Substitutions in a nanobody against a bacterial M23 family metallopeptidase

Target sequence: MIRICFSTKILRHILLLAMGLIFLNNKNIYTKTDESIIKVQEIDRMFEKNPKYIARGFNYPVGKPKGKYYYIAQKFGTINKNYGNLYHLGEDWNGIGGGNTDYGDTVYSIGRGLVVFADDCGKGWGNVIRIIHKIKKKSKYWYVESLYAHLKDIKVKKGEFVKRGEKIGTIGNANGLYYAHLHMEVRFKILMPLVGGYSKVLKGYLSPLKFINANRHTKWKKR

Starting nanobody: QVQLQESGGGLVQAGDSLRLSCAASGRTSRIGAMGWFRQAPGKEREFVAASAKKLYYADSVKGRFTISRNNAKNTVYLQMNSLKPEDTAVYYCVAVLGPNDDDDDDDINLSYWGQGTQVTVSS

Predicted starting complex, target first:
């Protein structure tokens, strides 16, 4: 539960001391072998019982939710020279007024999906929502995950299904650590741990804006 | 598509003034706000000022910079007074979509950015 919120560095220190169980040693062999499979099977069953929540197109997470009066302040894949030349794993959505002017603005689910996490992750992260989206393309199903961080309020609970454009939370500032903005990630490898929003490796992540634009609900309607 | 063209940058001395202009062309009816950002070498792009429902200013420029907008010409201006060496940056014009919420619009961009104009303030 809470361990998903910690950085991988902190988790490693804790797990090295807990040698009898999964259970990192100084390599990934400490990881619970079947934890993702068990979670994925539960997600599979929940969508099987609720097929109306298979996603059919996406929209933006802010701006009613059409992106109105918002811009991307820090783009996906941008190298941050001040923090070890790591890649930004998501996108920072900001209102055009700057500063904290978007504090408390509504955050929307980008699509139909299942809330798999909704809690405070502390330092740097603040309140976080994670939603799994099931997509059908040509008889094949795919999962993608959207992550919404630095939230002021959370309006949904783990285990809930949401619709595209459903209000799920509000923009915050991670208890004053940042000016207000939405940090958003899209992950094609679902249920990956939190790694601080920056990494040397972009594997498993997508540009949120490019993903949304390629999968706009209006484009799905035209097809 | 919206195109933005900045002008008015240059080299000045501390204490001088400059006025930047940014004209928008193309499909300008969807523009809801226009504004200015700047980026100094080695730093992240930062907000300067915006003309939207209200006027917005970064704390670092309040009282020195004034944003104004001519909606008939789709042009935004930045009057920069009492310039300091720390104001040295490339200044980018931005336009963001506004109140026309037509979902059938083919425009997939959230914002449009100019190529930037250099402002250099010598000490």
């Amino acid at each position: 539960m809470i361990r998903i919120c910690f950085s991988t560095k902190i988790l490693r220190h804790i797990l090295l001391l807990a040698m009898g169980l999964i259970f990192l040693n100084n390599k990934n062999i400490y990881t619970k072998t079947d934890e993702s499979i068990i979670k994925v099977q539960e997600i599979d069953r929940m969508f099987e019982k609720n097929p109306k929540y298979i996603a059919r197109g996406f929209n933006y997470p802010v701006g009613k939710p059409k992106g109105k009066y918002y811009y991307i302040a820090q783009k996906f894949g941008t190298i941050n020279k001040n923090y070890g030349n790591l890649y930004h794993l998501g996108e920072d959505w900001n209102g055009i007024g700057g500063g904290n002017t978007d504090y408390g603005d509504t955050v929307y689910s980008i699509g139909r999906g299942l809330v798999v996490f909704a809690d405070d992750c502390g330092k740097g992260w603040g309140n976080v929502i994670r939603i799994i989206h099931k997509i059908k393309k040509k008889s094949k199903y795919w999962y993608v995950e959207s992550l919404y961080a630095h939230l002021k309020d959370i309006k949904v609970k783990k285990g809930e299904f949401v619709k595209r454009g459903e209000k799920i939370g509000t923009i915050g500032n991670a208890n004053g650590l940042y000016y207000a903005h939405l940090h958003m990630e899209v992950r094609f490898k679902i249920l990956m741990p939190l790694v601080g929003g920056y990494s040397k490796v972009l594997k498993g992540y997508l540009s949120p804006l490019k993903f949304i634009n390629a999968n706009r609900h209006t484009k799905w309607k035209k097809r | 598509q919206v195109q933005l063209q900045e002008s008015g940058g240059g080299l000045v001395q501390a204490g001088d003034s400059l006025r930047l202009s940014c004209a928008a062309s193309g499909r300008t009816s969807r523009i809801g706000a226009m504004g200015w950002f700047r980026q100094a070498p080695g730093k992240e792009r930062e907000f300067v000022a915006a003309s939207a429902k209200k006027l917005y200013y970064a704390d670092s420029v309040k009282g020195r910079f004034t944003i104004s907008r001519n909606n008939a010409k789709n042009t935004v201006y930045l009057q920069m007074n009492s310039l300091k060496p720390e104001d040295t940056a490339v200044y980018y014009c931005v336009a963001v979509l506004g109140p026309n919420d037509d979902d059938d619009d083919d425009d997939i961009n959230l914002s449009y950015w100019g190529q930037g104009t250099q402002v250099t303030v010598s000490s």

The site on the target, which may be one domain of a larger protein, combines strand residues Tyr70, Tyr71 and Trp93 with helix residues Leu209 and Asn213. Loops supply Tyr60, the stretch from Lys66 to Tyr69, Ile96 to Gly98, Thr101, and basic residues such as Arg164 and Arg216. Numbering runs sequentially along each chain and follows no antibody scheme. None of these nanobodies has been made or tested, so all structures and binding effects are computed.

Step 1. What does glutamate in place of Leu97, in the binder's CDR3 loop, do to the starting design? Prediction: The modelled interface deteriorates. Leucine only grazes the target's Lys68 and Tyr69, yet with glutamate the complex has no reliable pose. A nearby lysine is evidently not enough to make an acid useful here. The starting design stays.

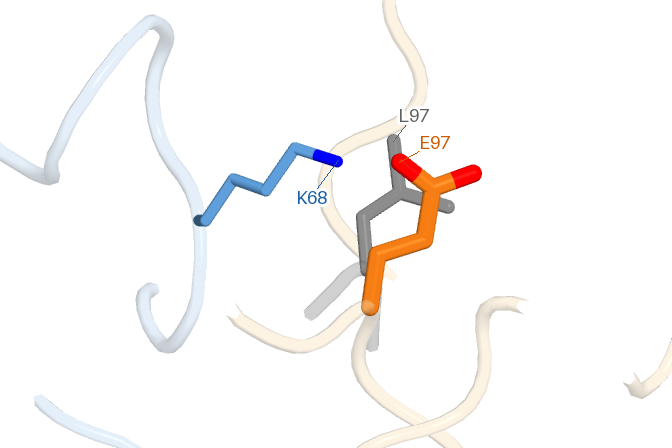
Glutamate in place of Leu97 is shown with the target's Lys68, with the old side chain gray, the new one orange and target residues blue. Throughout, dashed lines are the polar contacts of just the one model drawn; some don't hold up in repeat predictions, and the text doesn't count them.

Step 2. How does arginine in place of Ser111, also in CDR3, fare? Prediction: The variant is predicted to bind worse and is dropped. Serine brushes the target's Tyr71, whereas arginine leaves the binder's placement uncertain. A long, charged side chain may be hard to fit beside that ring.

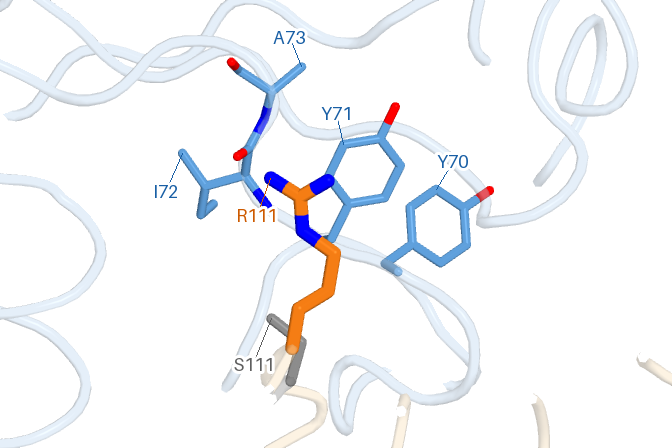
Arginine in place of Ser111 is overlaid on the earlier pose, with the target's Tyr70, Tyr71, Ile72 and Ala73.

Step 3. And lysine in place of Ser111? Prediction: This substitution is computed to be unfavorable. Serine's light touch on the target's Tyr71 again gives way to a complex with no dependable pose. Both long, basic residues suggest the same difficulty, though they cannot separate size from charge. Serine stays.

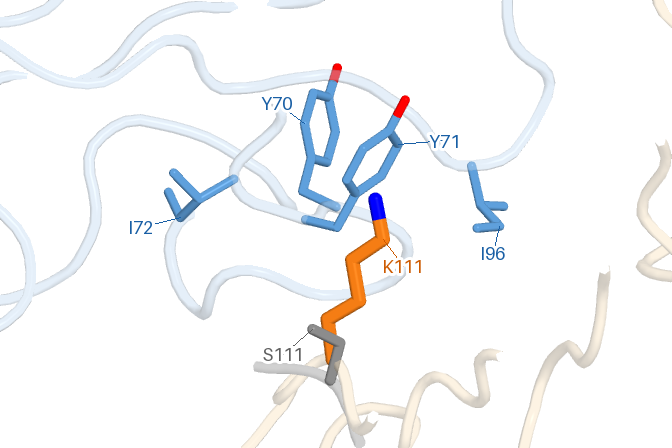
Lysine in place of Ser111 is overlaid on the earlier pose, with the target's Tyr70, Tyr71, Ile72 and Ile96.

Step 4. What follows from aspartate in place of Val96 in the binder's CDR3? Prediction: The modelled interface deteriorates, so valine is kept. Valine rests against the target's Tyr69 and Ile96, and with aspartate no convincing pose emerges. Burying a carboxylate against nonpolar groups strips away its water with little in return, which probably explains the loss.

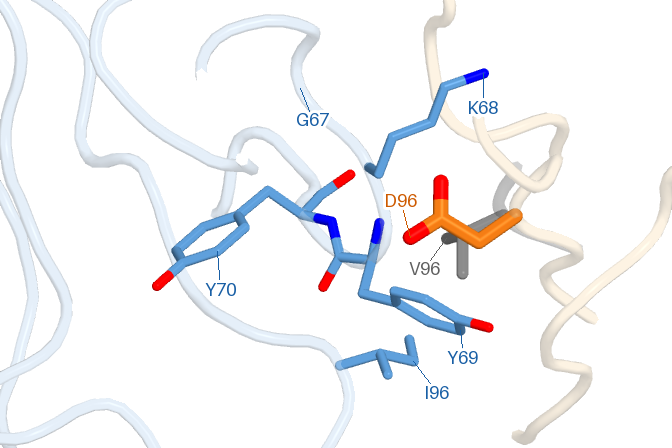
Aspartate in place of Val96 is overlaid on the earlier pose, with the target's Gly67, Lys68, Tyr69, Tyr70 and Ile96.

Step 5. What is the effect of histidine in place of Asp101, in the acidic stretch of CDR3? Prediction: The modelled interface improves, and this becomes the best design so far. Aspartate only skims the target's Lys66 and Lys68. Histidine lies against Lys66 and forms a backbone hydrogen bond with it, while the binder's Asp103 gains a salt bridge with the target's Arg216. The ring may settle against the lysine's hydrocarbon stem and help position the loop.

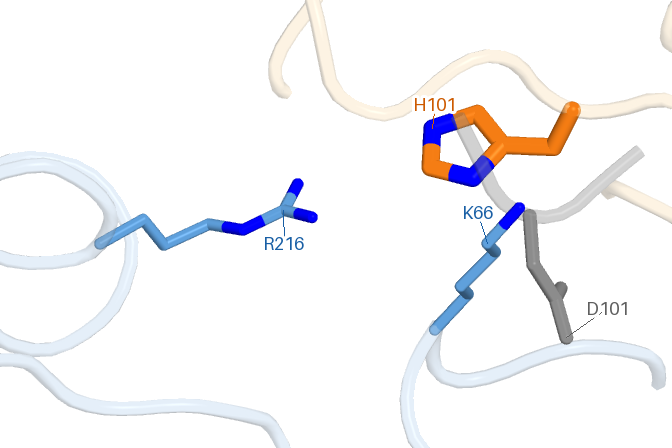
Histidine in place of Asp101 is shown in superposition, with the target's Lys66 and Arg216.

Step 6. How does the design respond to isoleucine in place of Ala33 in CDR1? Prediction: It is predicted to bind far worse, and alanine remains. Alanine's methyl group sits against the target's Tyr69; with isoleucine, the binder has no trustworthy placement. Both residues are nonpolar, so the likely problem is too little room for a larger, branched side chain.

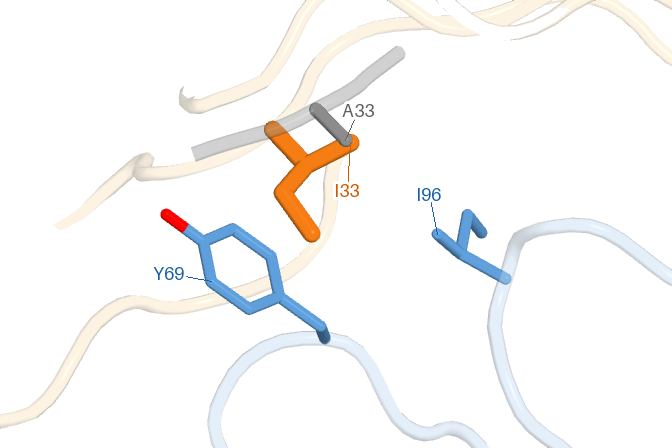
Isoleucine in place of Ala33 is shown with the target's Tyr69 and Ile96.

Step 7. What about glutamate in place of Asn109 in CDR3? Prediction: The substitution is computed to be favorable and joins His101 in the best design so far. Neither residue makes a lasting contact with the target, and the binder's Glu44 loses a hydrogen bond to the target's Asn82. Extra negative charge might suit a site rich in basic residues, but the contacts do not explain the gain.

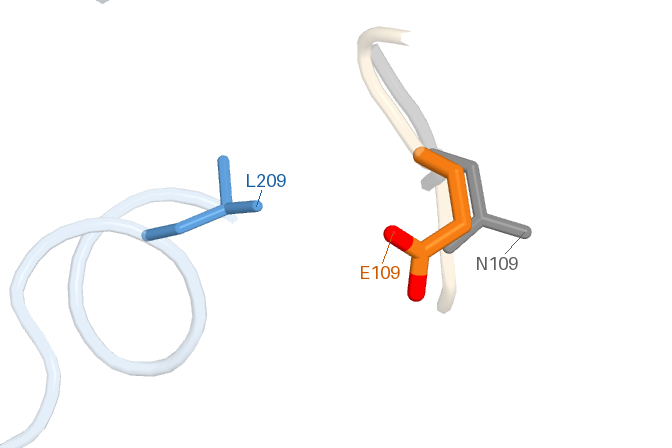
Glutamate in place of Asn109 is shown with the target's Leu209.

Step 8. What happens with serine in place of Gly98 in the binder's CDR3? Prediction: The modelled interface deteriorates, and glycine is retained. Glycine lightly touches the target's Lys68, while serine holds no steady contact and the pose shifts. The binder's Leu97 loses its backbone-to-backbone hydrogen bond with the target's Tyr69, and Asp103 loses both its packing against Lys66 and its salt bridge with Arg216. The loop may need a backbone shape that glycine adopts most easily.

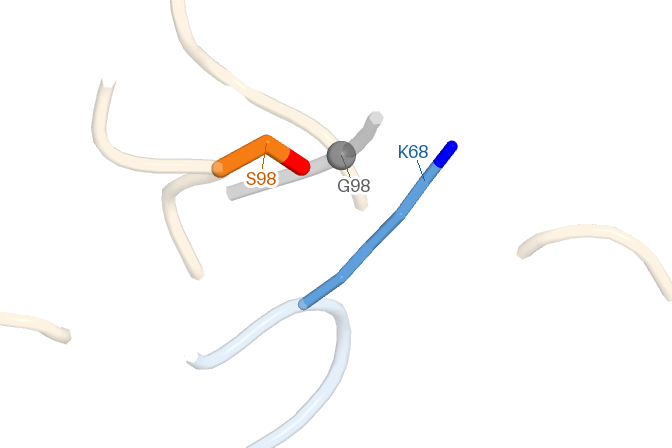
Serine in place of Gly98 is shown with the target's Lys68.

Step 9. Does aspartate in place of Ile108, in CDR3, change anything? Prediction: The modelled interface is essentially unchanged, so the best design so far keeps isoleucine. Both residues form a backbone hydrogen bond with the target's Asn213, and aspartate also lies against that residue. A bond made by the main chain can survive a very different side chain, which may explain the tolerance.

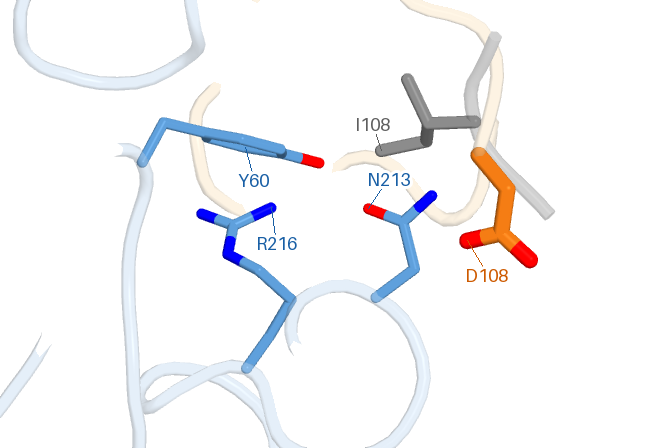
Aspartate in place of Ile108 is shown with the target's Tyr60, Asn213 and Arg216.

Step 10. With Glu109 present, what does aspartate in place of His101 do? Prediction: This reversal is predicted to bind worse, and histidine stays. The packing and backbone hydrogen bond with the target's Lys66 disappear, and aspartate finds no stable partner. Together with step 5, this suggests that a close fit against Lys66 matters more here than an opposite charge.

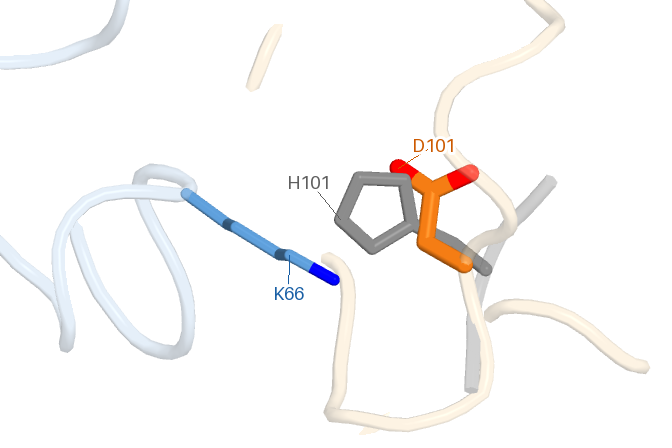
Aspartate in place of His101 is shown with the target's Lys66.

Step 11. How does leucine in place of the binder's Val96 turn out? Prediction: It is computed to be unfavorable and is not carried forward. Leucine keeps valine's contacts with the target's Tyr69 and Ile96 and also reaches Tyr70 and Tyr71. However, the neighboring Leu97 of the binder loses its main-chain hydrogen bond with Tyr69, perhaps because the extra bulk displaces the backbone. With step 4, this points to a position that needs to be both nonpolar and compact.

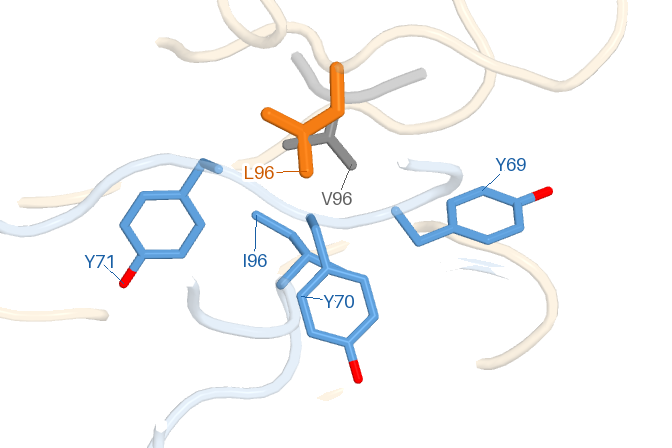
Leucine in place of Val96 is shown with the target's Tyr69, Tyr70, Tyr71 and Ile96.

Step 12. What comes of tyrosine in place of Asp104 in CDR3? Prediction: The modelled interface improves, and Tyr104 enters the best design so far. Aspartate has no steady partner, and tyrosine just reaches the target's Thr218. The binder's Asp103 trades its salt bridge with the target's Arg216 for a backbone hydrogen bond, and the binder's Lys53 leaves the target's Tyr69. These mixed changes offer no clear reason for the gain.

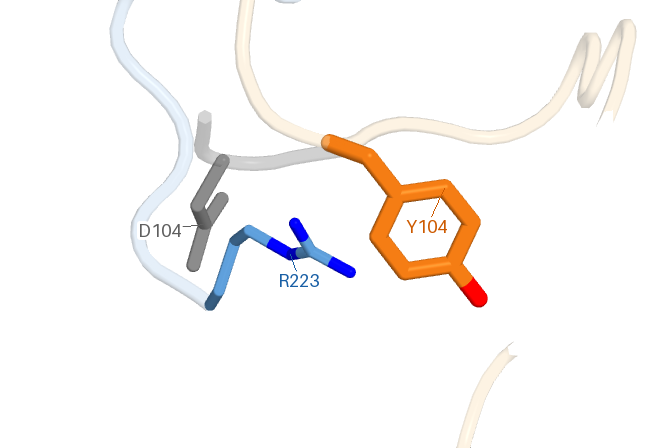
Tyrosine in place of Asp104 is shown with the target's Arg223.

Step 13. What does phenylalanine in place of the binder's Gly98 bring? Prediction: The variant is predicted to bind worse and is set aside. Glycine at this stage shares a backbone-to-backbone hydrogen bond with the target's Tyr70; phenylalanine instead leans on Lys68 and Tyr69. The binder's Ala52 and Lys53 gain contact with Tyr69, but Lys53 also approaches the like charge of the target's Lys64, and Asp103 loses its backbone bond to Arg216. Since small serine also fares worse, glycine's backbone freedom is a likelier explanation than bulk alone.

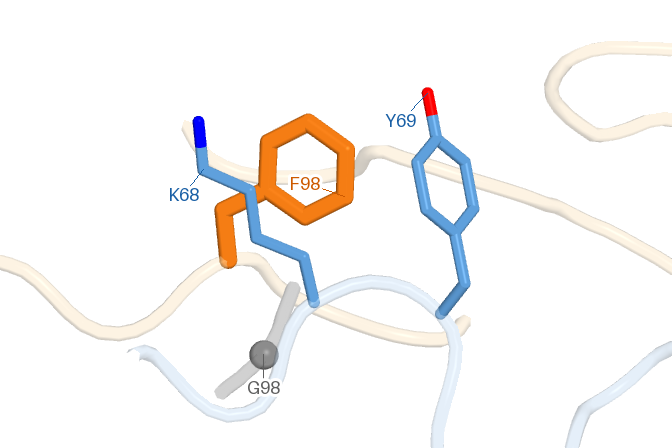
Phenylalanine in place of Gly98 is shown with the target's Lys68 and Tyr69.

Step 14. What is the result of arginine in place of Tyr56 in CDR2? Prediction: The modelled interface deteriorates sharply, so tyrosine stays. Tyrosine covers the target's Gly97 and Thr101, whereas arginine keeps only Thr101. The binder's Ser111 gains packing against the target's Tyr71, but Asp103 loses its backbone bond to Arg216. A flat ring probably suits the exposed backbone of a glycine loop better than a flexible, charged chain.

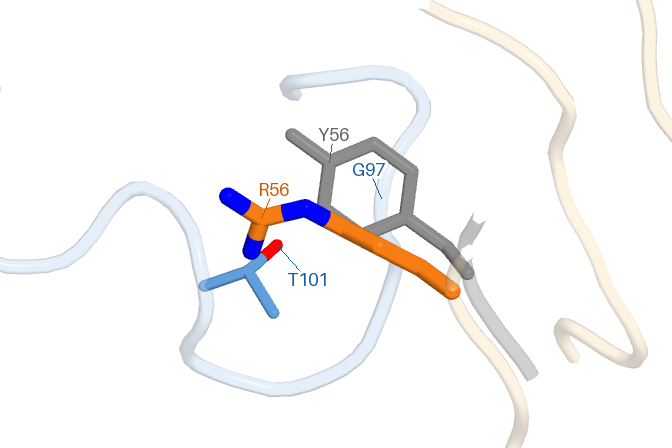
Arginine in place of Tyr56 is shown with the target's Gly97 and Thr101.

Step 15. How does tryptophan in place of Leu110, in CDR3, affect the complex? Prediction: It is computed to be strongly unfavorable, and leucine is kept. Leucine nestles among the target's Ile72, Trp93 and Leu209, and with tryptophan no reliable pose is found. This hydrophobic pocket seems too tight for a rigid double ring.

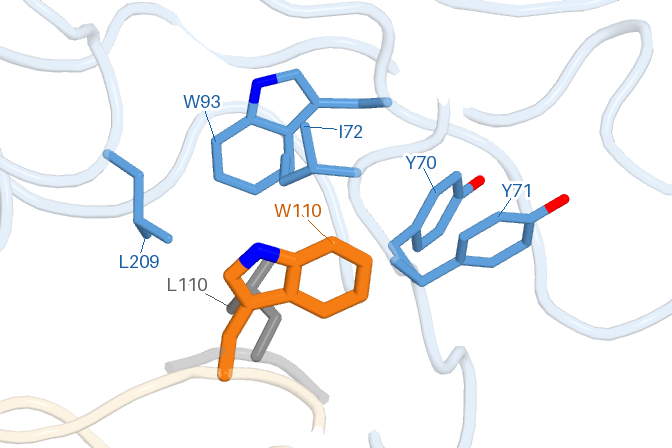
Tryptophan in place of Leu110 is overlaid on the earlier pose, with the target's Tyr70, Tyr71, Ile72, Trp93 and Leu209.

Step 16. What happens with valine in place of Pro99 in CDR3? Prediction: The variant is predicted to bind better and becomes the best design so far. Proline lies against the target's Tyr60, Val62, Gly63 and Tyr70, while valine merely grazes Lys68. Elsewhere, the binder's Asn100 gains a hydrogen bond to Lys68, His101 gains a backbone bond to Lys66, and Ala52 meets Tyr69. Asp103 loses its backbone bond to Arg216, and Leu110 loses contact with Ile72. Removing proline's constraint may let the neighboring residues settle more favorably.

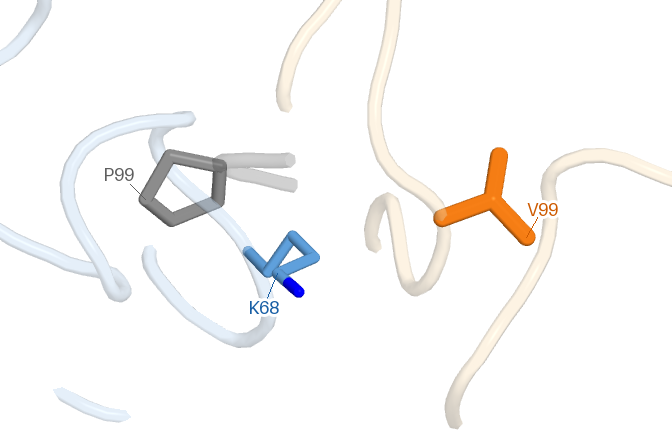
Valine in place of Pro99 is shown in superposition, with the target's Lys68.

The best design overall carries Val99, His101, Tyr104 and Glu109. It is predicted to bind far better than the starting nanobody, and its interface is modelled with confidence.

Final nanobody: QVQLQESGGGLVQAGDSLRLSCAASGRTSRIGAMGWFRQAPGKEREFVAASAKKLYYADSVKGRFTISRNNAKNTVYLQMNSLKPEDTAVYYCVAVLGVNHDDYDDDIELSYWGQGTQVTVSS

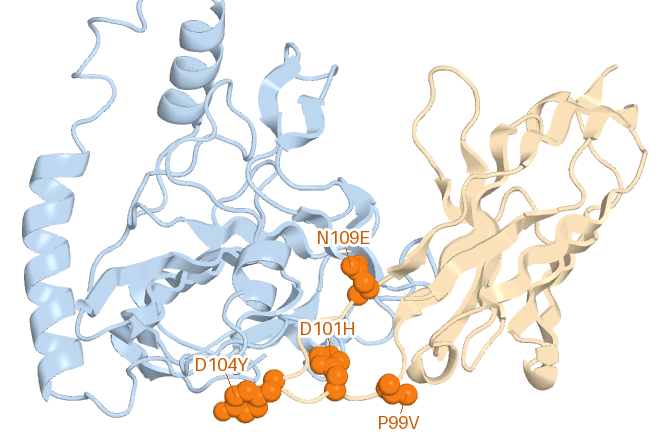
The whole final complex is shown with the target pale blue, the binder pale orange and the side chains that differ from the start as orange spheres.

What does this target want from a binder? The predictions favor a closely fitted nonpolar core: small Ala33 against the target's Tyr69, compact Val96 against Tyr69 and Ile96, and Leu110 among Tyr60, Gly67, Trp93 and Leu209. They favor an aromatic ring at binder position 56, over the target's Gly97 and Thr101, and a small serine at 111 beside Tyr71. The framework residues Phe37 and Trp113, which meet Tyr71, and Phe47, which meets Gly97 and Gly98, add further packing, though no step varies them.

Along CDR3, the predictions favor Leu97 with its backbone bonded to the target's Tyr69, glycine at 98, valine over proline at 99, and histidine against Lys66 at 101. In the final model, the binder's Asp103 forms salt bridges with Lys66, Arg164 and Arg216, and Tyr104 rests on His217. Glutamate is preferred at 109 for unclear reasons, while 108 accepts isoleucine or aspartate. The computed outcomes argue against extra bulk at 33, 96 and 110, acids at 96, 97 and 101, long basic side chains at 56 and 111, and replacing the glycine at 98.